User: The target is NrdH-redoxin from Salinicoccus.

Target sequence: MNKKVNVVVWEKQDCPYCEEVKRYLTDNGFEYRTVDISRHEALREVLLIKYGVDDVPVVEIGFGNRFDAVTEMGIPKLEKTIRHYRMSN

Starting nanobody, numbered sequentially along the chain: EVQLQASGGGFVQPGGSLRLSCAASGYTISDDVMGWFRQAPGKEREFVSAIGAGSSTSTYYADSVKGRFTISRDNSKNTVYLQMNSLRAEDTATYYCAPLNGEQVWRILYDSDYWGQGTQVTVSS

Predicted complex (target, then binder):
């Protein structure tokens, strides 16, 4: 086991898909942190500037200060991206 | 490790101006969206402004500072600036800068040990 991947879920309250993403991460042994944009609505603009989206969930996956982002709906998209990091050394 | 140093704070009268700087070492700030947050005593940390990566001209400002604050970037100095004009008492806070990825945003918003990384602005009325 080399580096532990850094996972952050940008989420909002009352978001069933956000819960589905978090459940997937937990079931697959990923630790993650969350940023709740419901309490910081201006952060939607950060997502827009950074990733061209203004809604959540957005999952950032990476090491140190380098991150890939999953902005599209669907667990298969998340799994494809995060498996790359599981297989990296 | 990324090291970001916010500076330029101080005491100023209402209506005054200050310019904050965010200088990085071990990190090239042009690669990321950069932002400013602030926290007043007894208040939650709040987002102030952001500027897009690289040559992007995209900027964002919280409604409470729009029209008074200007974020800018000088990539040759590896530095982001926040020009604060028409300062008001409610702008009194510790100001923090960071690259806006989820880990750093999480630390700014939720890590109570982050407080030593900012610069104090006090607007005295």
């Amino acid at each position: 086991m080399n580096k532990k991947v850094n996972v952050v879920v940008w989420e909002k309250q009352d978001c069933p898909y956000c819960e589905e993403v978090k459940r997937y991460l937990t079931d697959n042994g990923f630790e993650y942190r969350t940023v709740d944009i419901s309490r910081h609505e201006a952060l939607r603009e950060v997502l827009l500037i950074k990733y061209g989206v203004d809604d959540v969930p957005v999952v950032e996956i990476g090491f140190g200060n380098r991150f890939d982002a999953v902005t599209e709906m669907g667990i298969p998209k998340l799994e494809k991206t995060i498996r790359h990091y599981r297989m990296s050394n | 490790e990324v090291q970001l140093q916010a500076s330029g704070g101080g005491f100023v009268q209402p209506g005054g101006s200050l310019r904050l700087s965010c200088a990085a070492s071990g990190y090239t700030i042009s690669d990321d969206v950069m932002g400013w947050f602030r926290q007043a005593p007894g208040k939650e940390r709040e987002f102030v402004s952001a500027i897009g990566a690289g040559s992007s001209t995209s900027t964002y400002y919280a409604d409470s500072v729009k029209g008074r604050f200007t974020i800018s970037r000088d990539n040759s100095k590896n530095t982001v600036y926040l020009q604060m004009n028409s300062l008001r008492a409610e702008d009194t806070a510790t100001y923090y800068c960071a690259p806006l990825n989820g880990e750093q945003v999480w630390r700014i918003l939720y890590d109570s040990d982050y407080w030593g990384q900012g610069t104090q602005v006090t607007v005295s009325s």

Model: All structures and binding effects discussed here are computed predictions, not experimental measurements.

User: What happens with T59->P in the binder's CDR2 and L109->H in CDR3?

Model: The modelled interaction gets much weaker, so the starting design remains the current lead. T59 only grazes target I49, and proline makes no lasting contact. Histidine rests against target H40, as leucine does. Binder Y110 gains a hydrogen bond to target R39, but binder R107 comes near the like charge of target R33. That repulsion, a more polar residue at 109 or proline's backbone constraint could each contribute.

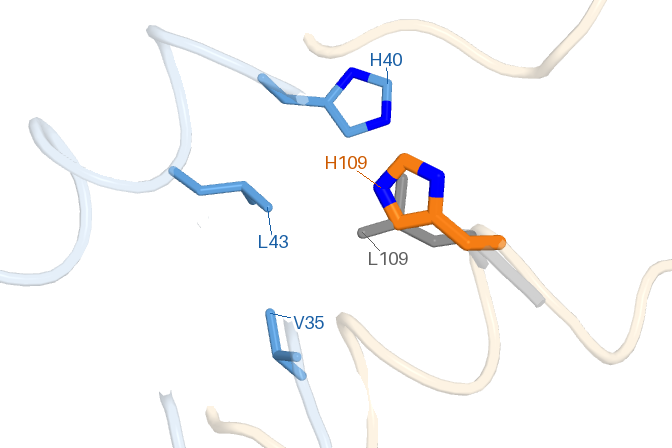
L109->H beside target V35, H40 and L43, with the old side chain gray, the new one orange and target residues blue. The close-ups each come from a single predicted structure, whose polar contacts are dashed; the text follows the consensus of the predictions, so the two can differ.

User: What about L100->P and L109->I, both in CDR3?

Model: This pair weakens the modelled interaction. Proline keeps the contact with target V46, but the backbone hydrogen bond from L100 to target K50 disappears. Isoleucine still lies against target H40. The missing bond is a plausible cause, though the replacements are not separated.

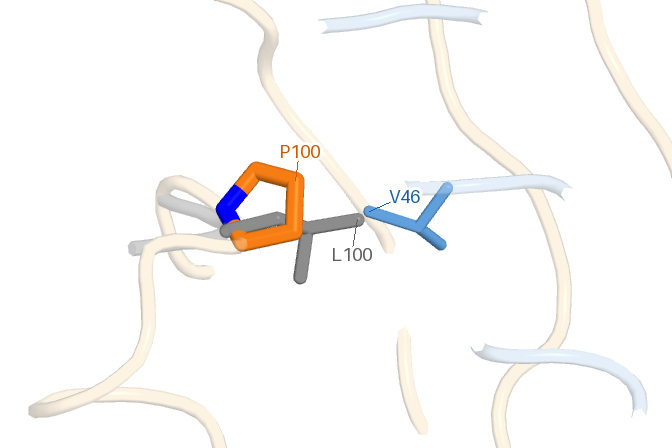
L100->P beside target V46.

User: And V105->E in CDR3?

Model: The modelled interaction becomes far weaker. Valine sits against a hydrophobic patch formed by target W10, V35 and L43, and glutamate keeps only W10. It forms a salt bridge with target K50, but binder D32 loses its own, and the new charge lies close to target E60. The likely cost is placing an acid on a nonpolar surface near another acid.

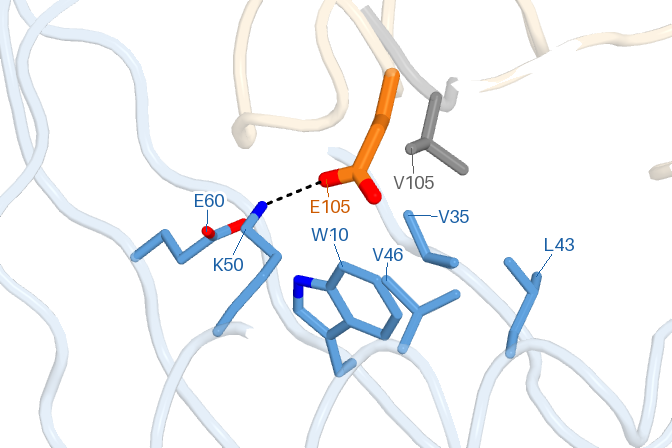
V105->E among target W10, V35, L43, V46, K50 and E60.

User: How do Y27->A in CDR1 and G102->S in CDR3 fare?

Model: The modelled interaction gets weaker. Alanine gives up tyrosine's contact with target N65. Serine loses glycine's backbone hydrogen bond to target E60 and only brushes N65 and F67. The binder also shifts, breaking the salt bridge from its D32 to target K50 and the contact from its N101 to target F67. Position 102 may have little room for a side chain, but either replacement could be responsible.

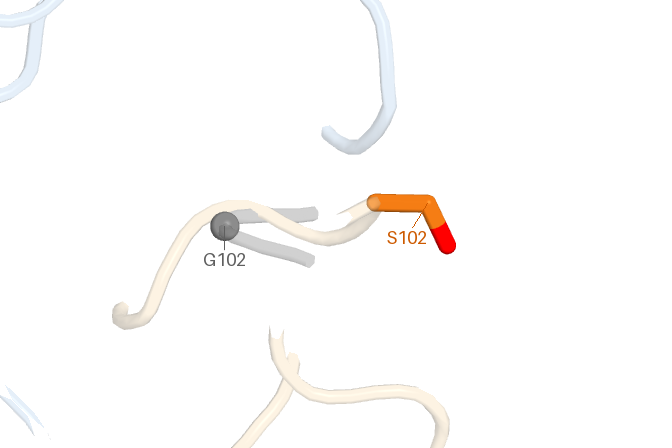
G102->S, with the old binder laid onto the new pose and no target residue close enough to draw.

User: What do W106->Q and L109->H do in CDR3?

Model: They make the modelled interaction much weaker. In the current lead, W106 lies against target R33 and L109 against target H40. With both replaced, the binder has no reliably predicted placement, so new contacts cannot be read. Trading two hydrophobic side chains for more polar ones may remove too much packing.

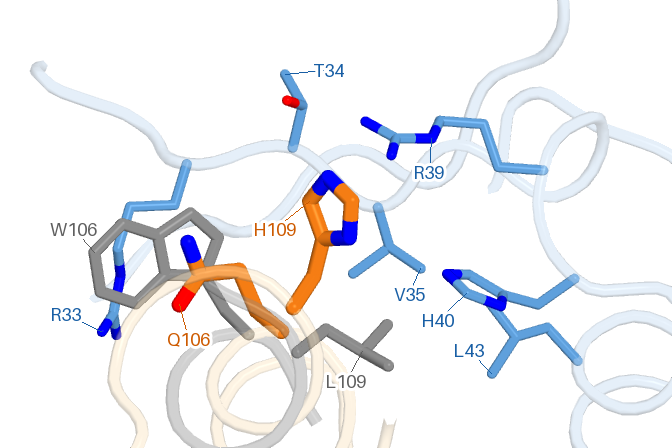
W106->Q and L109->H with target R33, T34, V35, R39, H40 and L43.

User: Suppose CDR3 takes W106->Y and Y110->L.

Model: The result is a weaker modelled interaction. Tyrosine at 106 still meets target R33, as aromatic rings often do with arginine. Leucine at 110 loses the contact with target V35 and only skims T34 and R39. Both side chains shrink, so reduced coverage at either position may explain the result.

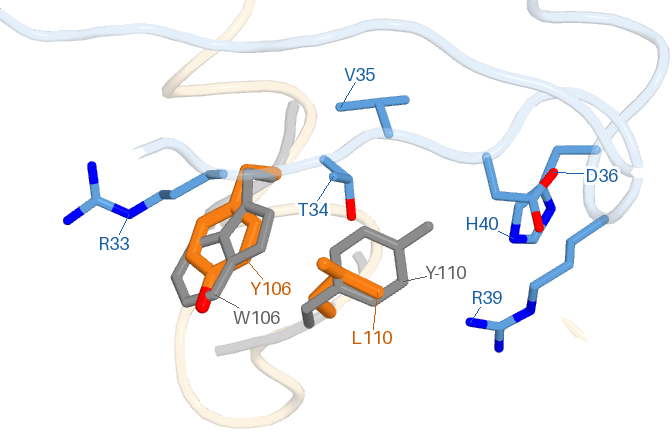
W106->Y and Y110->L with target R33, T34, V35, D36, R39 and H40.

User: How about S55->N in CDR2 with E103->W in CDR3?

Model: The modelled interaction gets stronger, and this design becomes the current lead. Position 55 has no persistent target contact before or after. E103 makes a hydrogen bond to target N6 and a salt bridge with R33, whereas tryptophan spreads across target N6, V8, R33 and F67. Binder Q104 also gains a hydrogen bond to target N65. The contacts suggest that a broad ring suits these strand residues better than a charge does, although S55->N comes with it.

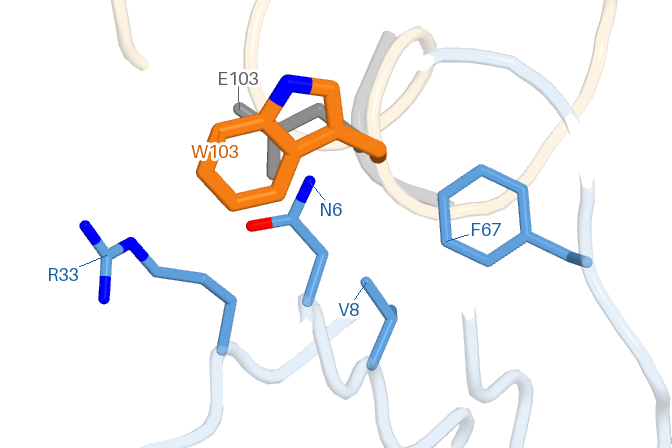
E103->W against target N6, V8, R33 and F67.

User: What does T59->V do in CDR2?

Model: It leaves the modelled interaction about the same, and the current lead stands. Threonine and valine are similar in shape, and both just graze target I49, so the hydroxyl appears to matter little.

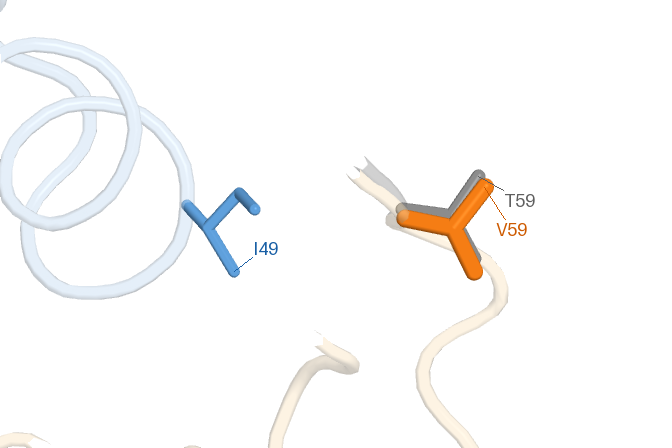
T59->V near target I49.

User: And G102->A with L109->Y, in CDR3?

Model: Here the modelled interaction gets much weaker. Alanine keeps the backbone hydrogen bond to target E60 and adds packing against V8, W10 and E60. Tyrosine touches target H40 and L43, as leucine does in the current lead. However, binder F47 loses target L43, and binder L100 loses its backbone bond to target K50. Extra bulk at either position may push neighbours out of place.

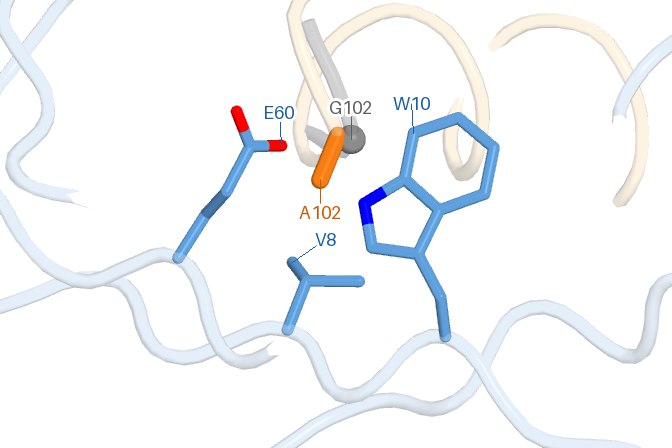
G102->A beside target V8, W10 and E60.

User: What is the effect of V33->E in CDR1?

Model: It strengthens the modelled interaction, making this design the current lead. Glutamate keeps valine's packing on target I49 and K50 and adds a salt bridge with K50, while binder D32 gives up its own. Binder Y27 and D32 gain hydrogen bonds to target N65, and binder Q104 loses one. Unlike at 105, the acid reaches the lysine without sacrificing the position's packing, which probably explains the gain.

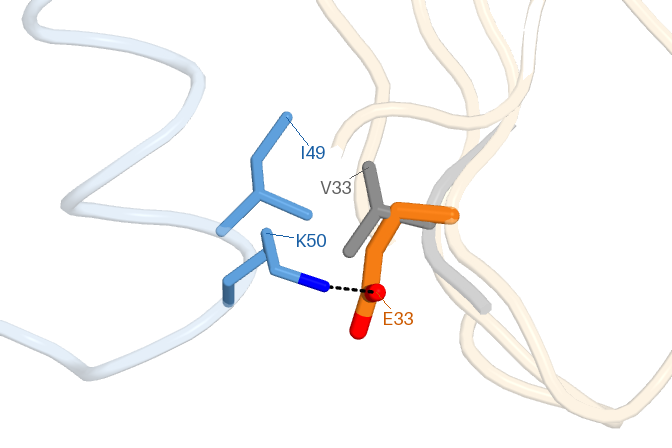
V33->E beside target I49 and K50.

User: How does CDR3 respond to V105->I and R107->L?

Model: The modelled interaction gets stronger, and both replacements enter the current lead. Isoleucine keeps target W10, V35 and L43 and also reaches V46. Position 107 only brushes target R33 either way, but leucine removes a positive charge near that arginine. Fuller hydrophobic packing, less repulsion or both may account for the gain, which comes despite binder Y27 and D32 losing their hydrogen bonds to target N65.

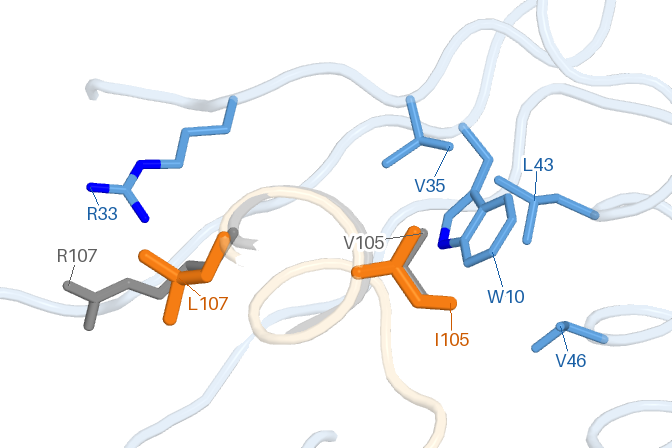
V105->I and R107->L with target W10, R33, V35, L43 and V46.

User: What about Y27->N in CDR1 and Y110->H in CDR3?

Model: The modelled interaction is essentially unchanged, so neither is kept. Y27 rests on target N65, and Y110 in the current lead hydrogen bonds to target H40. Neither new residue holds a stable contact, which suggests that these two contacts contribute little here.

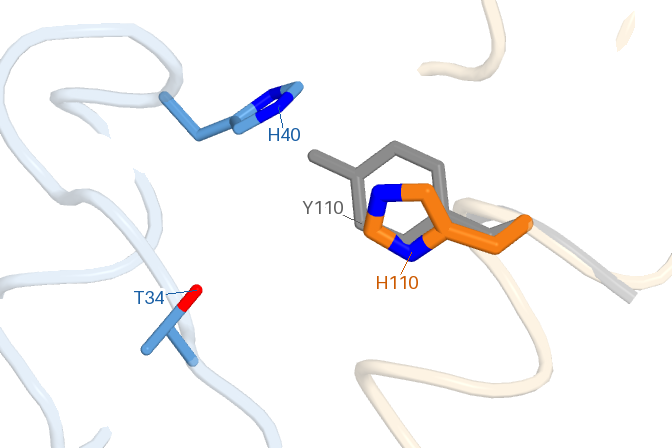
Y110->H near target T34 and H40.

User: And D31->Q in CDR1 with G52->A in CDR2?

Model: Little changes in the modelled interaction, and the current lead stays. Glutamine loses aspartate's faint contact with target R66, while position 52 grazes target I49 as either glycine or alanine. Both positions seem peripheral.

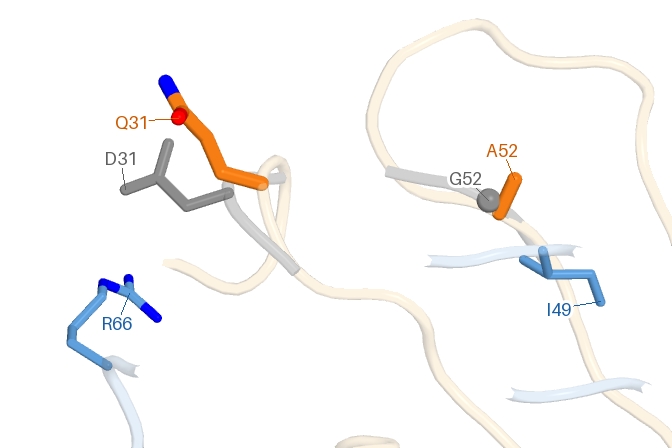
G52->A and D31->Q with target I49 and R66.

User: What comes of W103->Y and Y110->R in CDR3?

Model: The modelled interaction gets weaker. Tyrosine at 103 keeps target N6 and R33 but loses V8 and F67. Arginine at 110 loses the hydrogen bond to target H40 and finds no steady partner. Since that bond is also lost with Y110->H at no evident cost, the smaller ring at 103 is the likelier cause, though the added charge could matter.

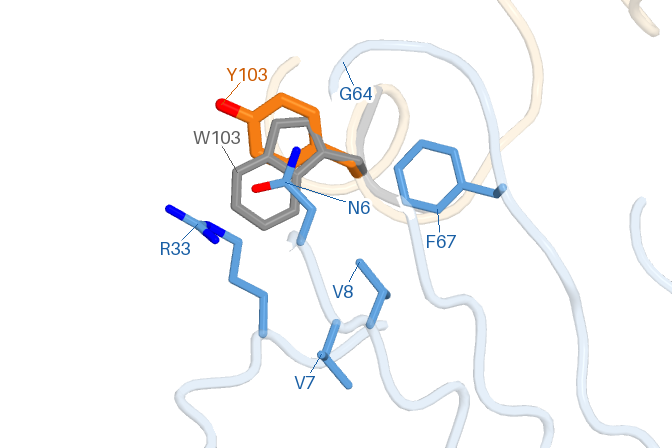
W103->Y with target N6, V7, V8, R33, G64 and F67.

User: What does G102->R do in CDR3?

Model: The modelled interaction weakens sharply. The backbone hydrogen bond to target E60 disappears, and arginine only skims target G64, N65, R66 and F67. The binder shifts and picks up contacts elsewhere, but its E33 loses both packing and salt bridge with target K50, and its F47 loses target L43. Together with the serine and alanine designs, this suggests that the loop needs glycine's small size or backbone flexibility.

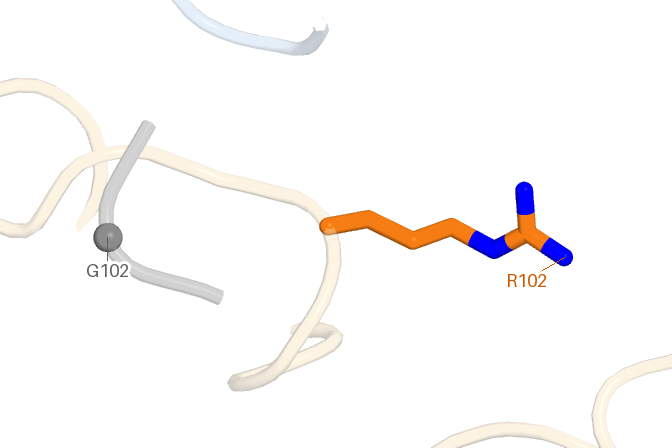
G102->R, with the old binder laid onto the new pose and no target residue close enough to draw.

User: How do N101->R and W103->L fare in CDR3?

Model: They leave the modelled interaction far weaker. N101 sits against target F67, while arginine makes only glancing contacts with target K50, E60, G64, N65 and F67. Leucine at 103, like tyrosine, keeps target N6 and R33 but loses V8 and F67. Both replacements loosen the hold on F67, and their shares of the loss cannot be separated.

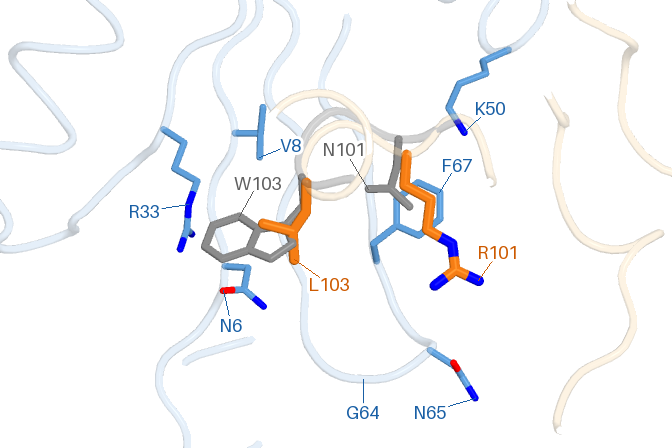
W103->L and N101->R with target N6, V8, R33, K50, G64, N65 and F67.

User: Which design is best overall, and what does this target want from a binder?

Model: The best carries V33->E, S55->N, E103->W, V105->I and R107->L. Its modelled interaction is much stronger than the starting design's, and its interface is predicted with confidence.

Final sequence: EVQLQASGGGFVQPGGSLRLSCAASGYTISDDEMGWFRQAPGKEREFVSAIGAGNSTSTYYADSVKGRFTISRDNSKNTVYLQMNSLRAEDTATYYCAPLNGWQIWLILYDSDYWGQGTQVTVSS

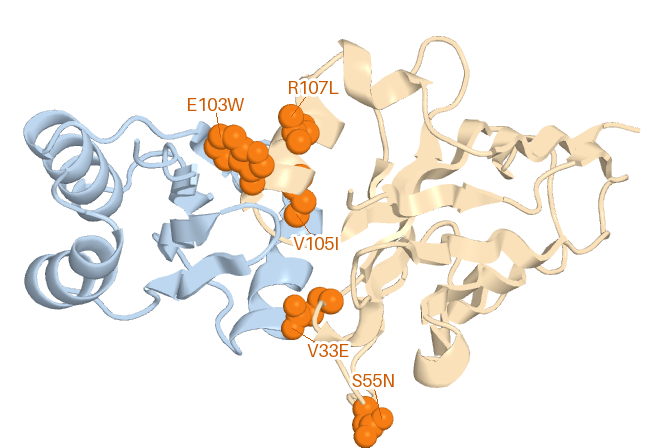
The whole final complex, with the target pale blue, the binder pale orange and side chains that differ from the start as orange spheres.

The predictions favor a binder whose CDR3 covers the target's strands and neighbouring helix with hydrophobic side chains. Tryptophan at 103 spans target N6, V8, R33 and F67, and isoleucine at 105 fills the patch of target W10, V35, L43 and V46. Glycine at 102 and leucine at 100 make backbone hydrogen bonds to target E60 and K50. Binder N101, W106 and L109 rest on target F67, R33 and H40, respectively, and look worth keeping, though they change only in paired replacements.

Outside CDR3, the predictions favor glutamate at binder position 33, where it both packs and pairs with target K50. Framework F37 and F47 cover target L43, although no design varies them. Binder positions 27, 31, 52 and 110 appear tolerant of some replacements, and 59 accepts valine.

The clearest things to avoid are an acid at 105 and arginine at 102. With less certainty, the predictions also disfavor other side chains at 102, smaller residues at 103 or 106, proline at 59 or 100, and a positive charge near target R33.